A binder for this site had to handle charged and nonpolar surface side by side: acidic side chains, which are costly to bury without polar partners, lay among prolines and a leucine that offered close packing. The target was a ribonucleoside-diphosphate reductase from a viral metagenome, possibly a single domain of it, and the binder was a nanobody.

Target sequence: MDALPRERLPHTREGVTRKLCLAGHEAYVTVNAYPDGRVGEMFMTLVGESGTEAQMYANAALQAASIALQYGAPLRSFVEHWRGTHADVCGFTGDTAMPSATGMLDLLAQWLQREWPEQASGASLPPPEREDNDGQSTD

Starting nanobody: QVQLQESGGGLVQPGGSLRLSCAASGFTISTATLRWYRQAPGEEREFVAFIQSVGGRINYADSVKGRFTISRDNGKNTLYLQMNSLKPEDTAVYFCVADTWDSPPSWGQGTQVTVSS

Structure prediction before any mutation:
Amino acid sequence: MDALPRERLPHTREGVTRKLCLAGHEAYVTVNAYPDGRVGEMFMTLVGESGTEAQMYANAALQAASIALQYGAPLRSFVEHWRGTHADVCGFTGDTAMPSATGMLDLLAQWLQREWPEQASGASLPPPEREDNDGQSTD
Amino acid sequence: QVQLQESGGGLVQPGGSLRLSCAASGFTISTATLRWYRQAPGEEREFVAFIQSVGGRINYADSVKGRFTISRDNGKNTLYLQMNSLKPEDTAVYFCVADTWDSPPSWGQGTQVTVSS
């Protein structure tokens, strides 16, 4: 009986950093992936919010999500719960693809659905046809 | 039904080239994240390359970077893997995999590549 091991990302990571704008507020989101393209970590910096409770909760939420992803939790679980979350900072984004959001986590979730639709909406990629139930698939 | 069929495998000498094809039916290839995996006898399957549905982002396993090129032809609904400078350690069965937003990932049956003098 094996424990579910944490799959850490490599020391050199590939990913994207995206600026998100909402009602005049800005954030930078970095999403890093494993070599096979599975999302494995996320960070969010709220511009001008260093040392605030807002930044503290963003750090905690994204750190917890990143750890869970590395233990095999599906990205869609976070996206489903973040969509529609409401906060004082809400409204227009200036992006025609995602014109409005109810909060910064809602906007992040919308962006994740656009950029990684399979992971944000679908099942995790199953392991190859090998019978390796203990390992996390890189596929 | 979603179906994937690999082809283009065969026997080739070290330093040679092959182009694998993966013909898709039952879905539009441009809407899927597409991957190649390979498996040598007695070994676990290993990641080779992917092309992401959104943005067309591409990455490769370190062992094949610079030698292999993944691509797709949306008009033929086909995924490709161009394999150059082949080495004996590239010998494996190669599988294509399609990951779509609305169904579980689909695997092809595999095509054998053998690199031997």

All structures and binding outcomes here came from computation, and none was measured. Numbering runs sequentially along each chain, without an antibody scheme. Each step changed the nanobody and was compared with the baseline, the best design up to then.

## Step 1: F50Y and D102Y

Phe50 in CDR2 lay against the target's Pro35, Asp36 and Gly37, while Asp102 in CDR3 had no lasting partner. The pair was predicted to strengthen binding and became the baseline. Tyr50 kept the same neighbors and Tyr102 found none, so the contacts did not explain the gain.

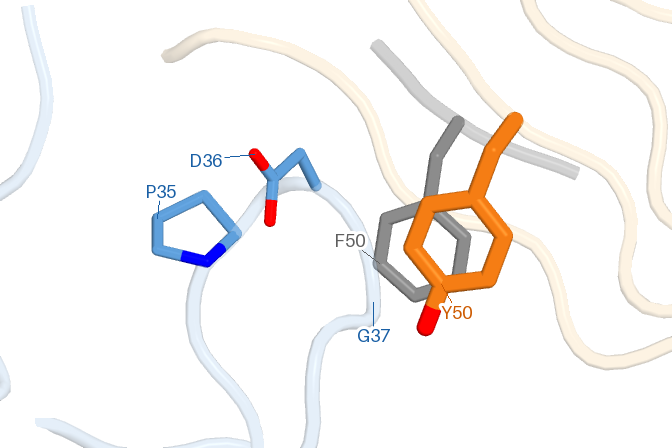
F50Y beside target Pro35, Asp36 and Gly37, with the old side chain gray, the new one orange and target residues blue. Throughout, dashed lines are the polar contacts of just the one model drawn; the text follows the consensus of the predictions, so the two can differ.

## Step 2: T31D and V54I

Thr31 in CDR1 grazed the target's Glu118, and Val54 in CDR2 packed against Glu115 and Pro117. The modelled interaction got much weaker, and both changes were dropped. No reliable pose emerged. Aspartate may have repelled Glu118, or isoleucine may have crowded a snug spot.

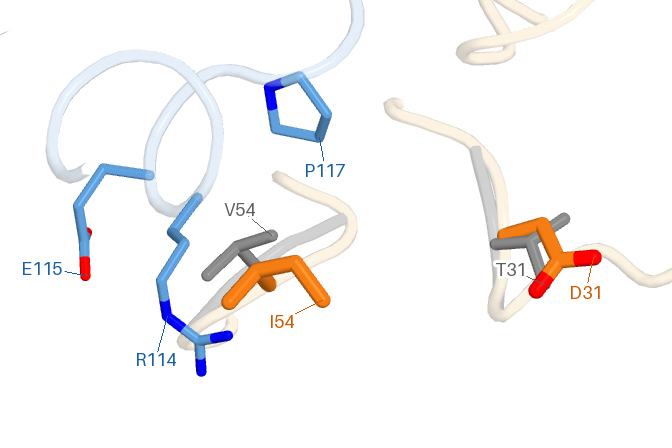
V54I and T31D laid onto the earlier pose, near target Arg114, Glu115 and Pro117.

## Step 3: T33N, R35Y and D99K

In CDR1, Thr33 hydrogen-bonded to the target's Glu118, while Arg35 bonded to the backbone of Asp36 and rested on Leu125. Asp99 in CDR3 lay against Glu118. The trio was expected to hurt badly and was discarded. The binder could not be placed confidently; disrupted CDR1 hydrogen bonds were one plausible cause.

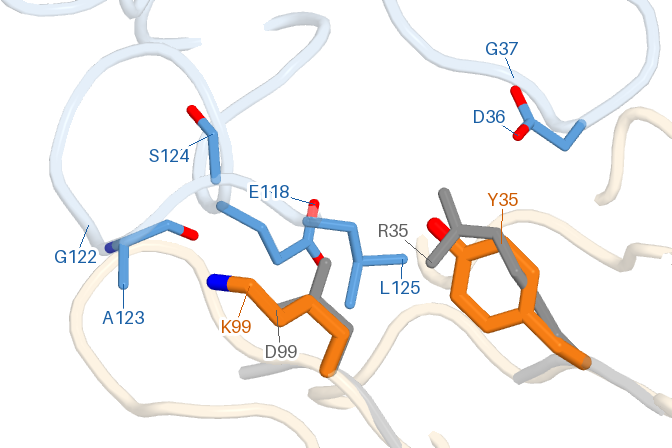
R35Y and D99K laid onto the earlier pose, near target Asp36, Glu118 and Leu125.

## Step 4: T33S and P105H

Thr33 held the target's Glu118 through both backbone and side chain, and Pro105 in CDR3 sat on Leu125. Predicted affinity fell sharply, so the baseline stood. The pose became uncertain. Serine retained a hydroxyl, suggesting that threonine's methyl group, proline's rigid ring, or both mattered.

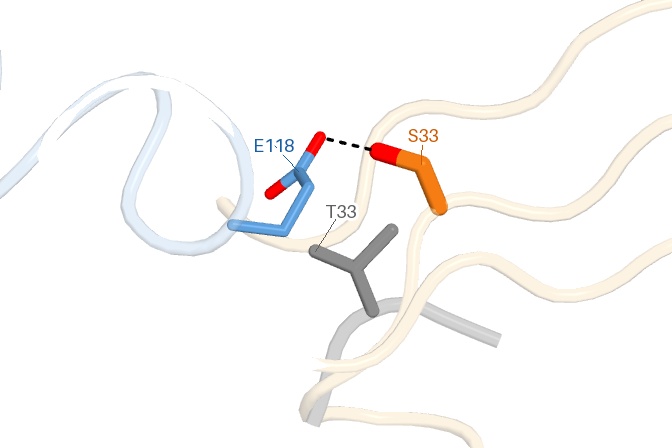
T33S beside target Glu118.

## Step 5: A32V

Ala32 in CDR1 only brushed the target's Glu118. Valine was predicted to weaken binding and was not kept. No dependable pose was found, but the branched side chain may have disturbed the loop next to Thr33.

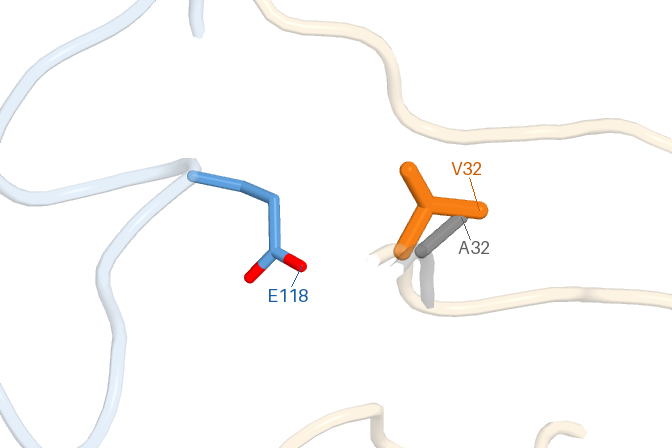
A32V laid onto the earlier pose, near target Glu118.

## Step 6: W101K

Trp101 in CDR3 rested on the target's Pro117. With lysine, the modelled interaction got stronger, giving a new baseline. Lys101 still packed on Pro117 and also reached Ser121. Its flexible chain probably replaced the ring's packing while bringing positive charge to an acidic helix, though no salt bridge appeared.

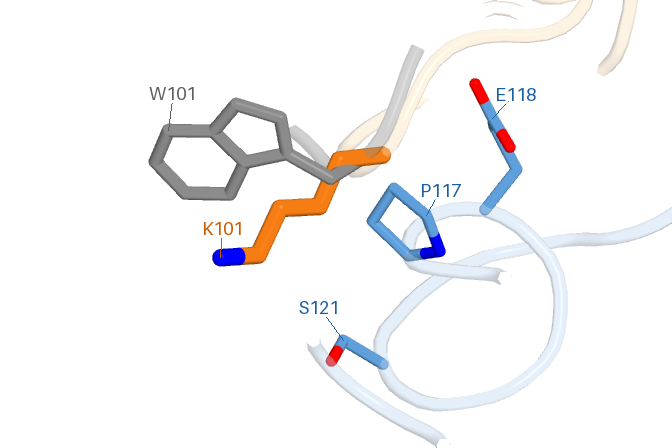
W101K with target Pro117, Glu118 and Ser121.

## Step 7: G55R and T100V

Gly55 in CDR2 had no steady contact, and Thr100 in CDR3 skimmed the target's Glu118. Together the changes were expected to enhance affinity, and both were carried forward. Arg55 formed a salt bridge with Glu115, while Val100 remained marginal. Elsewhere, the binder's Tyr102 settled on Ser121 and Val54 lost touch with Glu115. Charge pairing was the likeliest explanation, although it was not tested alone.

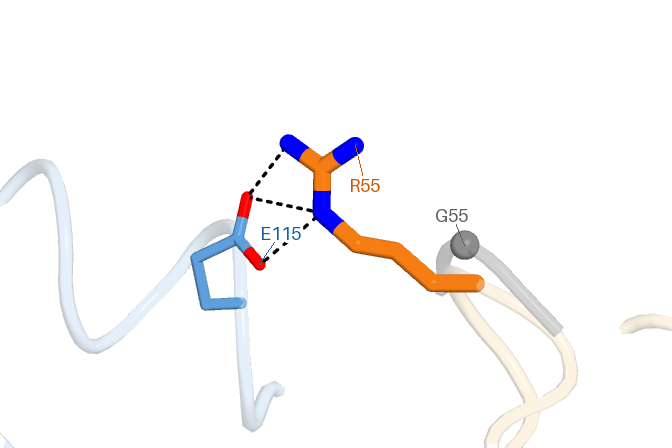
G55R beside target Glu115.

## Step 8: Q52S, Y102D and S103L

Gln52 in CDR2 hydrogen-bonded to the backbone of the target's Glu115. In CDR3, Tyr102 packed on Ser121 and Ser103 grazed Ala123. The combination was expected to help and became the baseline. The restored Asp102 hydrogen-bonded to Ser121, while Ser52 and Leu103 had no steady partners. The binder's Val54 regained Glu115, perhaps because the smaller serine left room, but no single change could be credited.

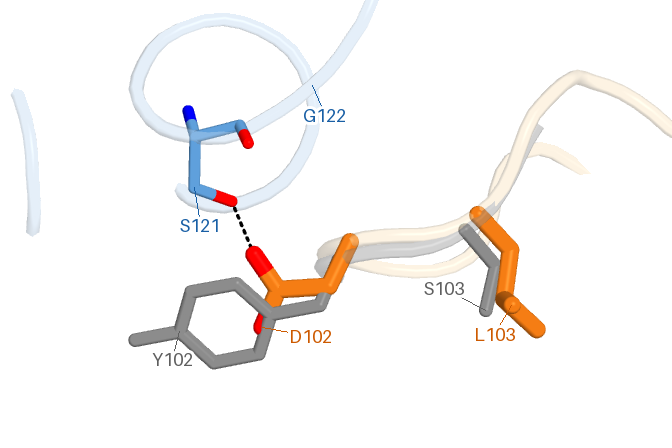
Y102D and S103L near target Ser121 and Gly122.

## Step 9: V54G and D102E

The binder's Val54 covered the target's Glu115 and Pro117, and Asp102 bonded to Ser121. This pair was predicted to weaken binding greatly and was rejected. Gly54 lost the packing, and the longer Glu102 scarcely reached Ser121. Removing valine's nonpolar surface was a likely cost.

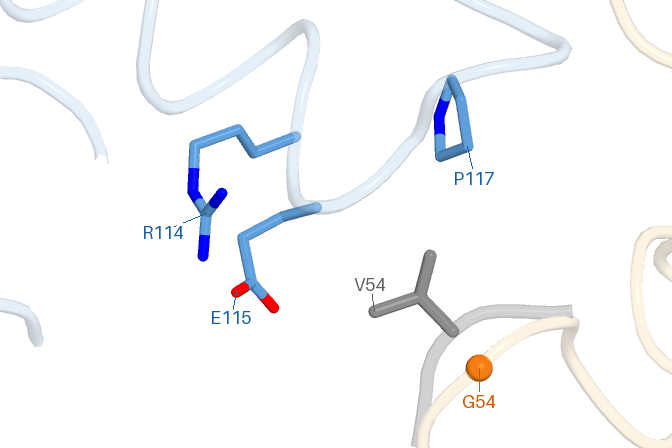
V54G near target Arg114, Glu115 and Pro117.

## Step 10: R35H and D102L

The binder's Arg35 spanned the target's Asp36 backbone and Leu125, while Asp102 engaged Ser121. A large loss of affinity was predicted, and neither change stayed. No trustworthy pose remained. Histidine, shorter and mostly neutral, probably could not reproduce arginine's reach, though leucine may also have contributed.

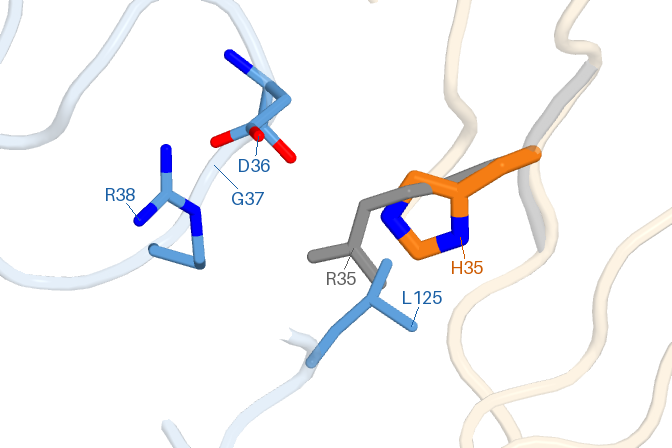
R35H laid onto the earlier pose, near target Asp36, Gly37, Arg38 and Leu125.

## Step 11: N59A and D99N

Asn59 in CDR2 hydrogen-bonded to the backbone of the target's Pro35, and the binder's Asp99 packed on Glu118. The modelled interaction became far weaker, leaving the baseline in place. Ala59 hardly touched Pro35, whereas Asn99 kept its packing and bonded to the Ser124 backbone. The binder's Tyr37 shifted from Pro128 to Pro126, joined by Trp107. These new contacts apparently could not offset the losses.

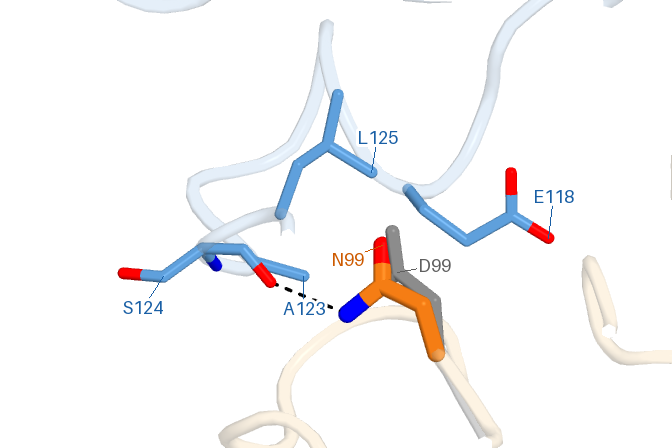
D99N with target Glu118, Ala123, Ser124 and Leu125.

## Step 12: R57V and N59K

In CDR2, Arg57 formed a salt bridge with the target's Glu115, and Asn59 bonded to the Pro35 backbone. The changes were expected to reduce affinity and were set aside. Val57 made no steady contact, and Lys59 paired with Glu14 instead. The binder's Tyr37 left Pro128 and hydrogen-bonded to Asp36. The new salt bridge seemed a poor trade for the original interactions.

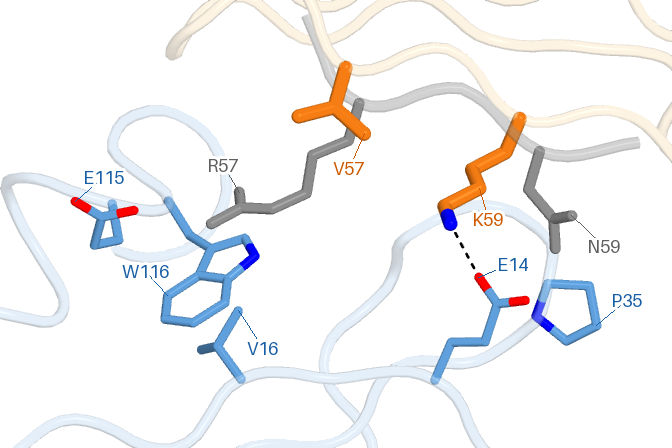
N59K and R57V near target Glu14, Pro35 and Glu115.

## Step 13: T33G and D102Y

The binder's Thr33 and Asp102 hydrogen-bonded to the target's Glu118 and Ser121, respectively. Replacing them was expected to hurt severely, so the baseline held. Gly33 barely met Glu118, Tyr102 packed on Ser121, and the binder's Tyr37 lost Pro128. Earlier baselines had carried Tyr102, making the loss of threonine the stronger suspect.

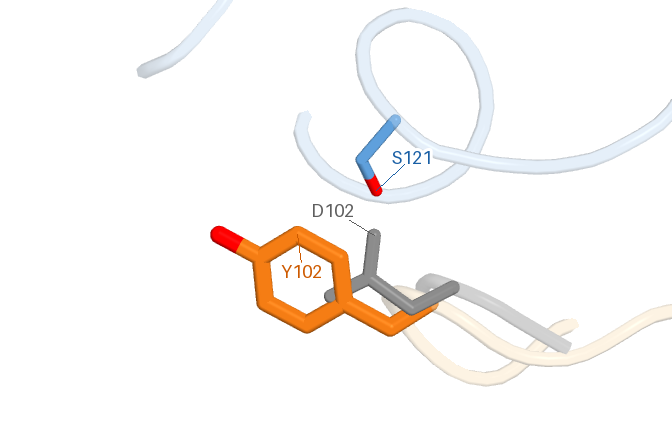
D102Y beside target Ser121.

## Step 14: R35F and Y50F

The binder's Arg35 touched the target's Asp36 and Leu125, and Tyr50 covered Pro35 through Gly37. Predicted binding weakened drastically, and the pair was dropped. The pose was unresolved. Phe50 had packed well in the starting design, so suspicion fell on Phe35, whose side chain could not donate a hydrogen bond.

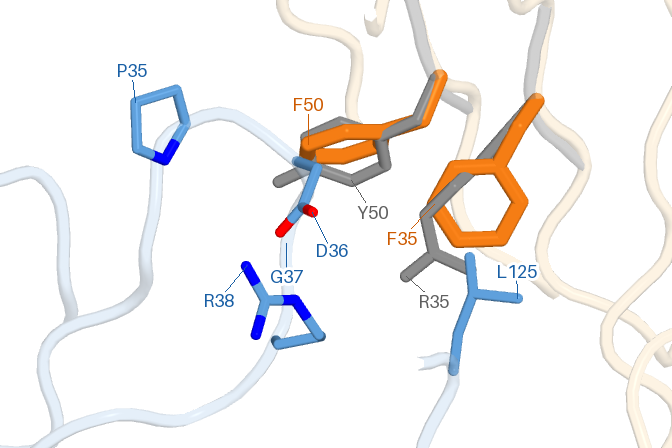
Y50F and R35F laid onto the earlier pose, near target Pro35, Asp36 and Leu125.

## Step 15: D102N

The binder's Asp102 hydrogen-bonded to the target's Ser121. Asparagine left predicted affinity about unchanged, and aspartate was retained. Asn102 only brushed Ser121 and Gly122, and the binder's Tyr37 lost Pro128. Neither the hydrogen bond nor that packing therefore seemed essential.

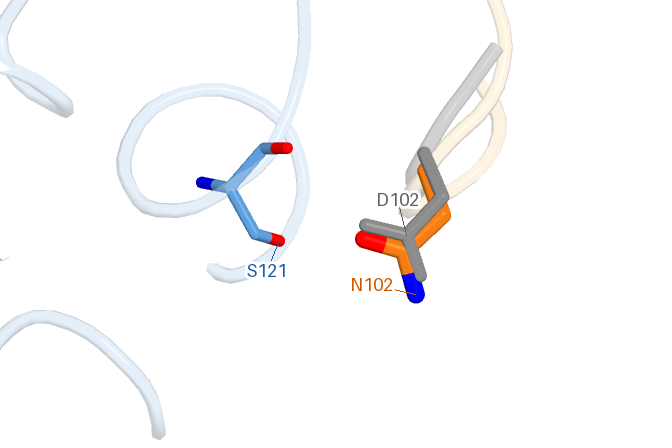
D102N beside target Ser121.

## What the target wanted

The best design came from step 8 and carried F50Y, Q52S, G55R, T100V, W101K and S103L. It was predicted to bind far more strongly than the start, with moderate confidence in its interface.

Final nanobody: QVQLQESGGGLVQPGGSLRLSCAASGFTISTATLRWYRQAPGEEREFVAYISSVRGRINYADSVKGRFTISRDNGKNTLYLQMNSLKPEDTAVYFCVADVKDLPPSWGQGTQVTVSS

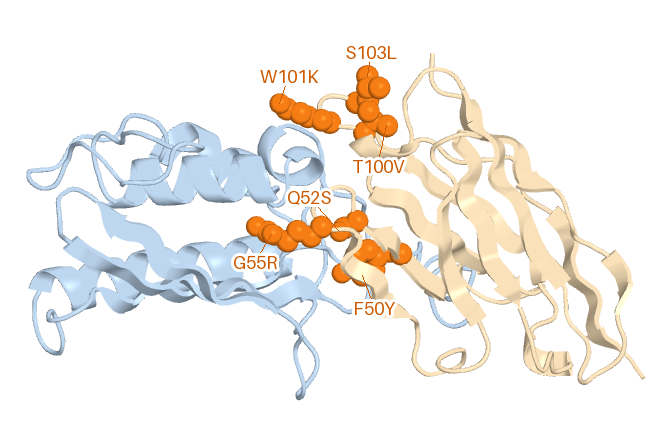
The final complex, with the target pale blue, the binder pale orange and side chains differing from the start as orange spheres.

Along the target's acidic helix, the predictions favored hydrogen-bond donors and positive charge: Thr33 and Ser53 at Glu118, and Arg55 and Arg57 at Glu115. Pro117 suited compact Val54 and flexible Lys101. At the target's Pro35 to Gly37 loop, the models favored aromatic packing from Phe47 and Tyr50, with Arg35 and Asn59 bonding to the backbone. Arg35 and Pro105 also covered Leu125, while position 102 accepted aspartate or asparagine.

The predictions argued against enlarging the binder's Ala32 to valine, and against replacing Thr33, Arg35, Val54, Asn59 or Asp99. Every variant altering one of those five was expected to bind less well, though each carried other changes that could share the blame.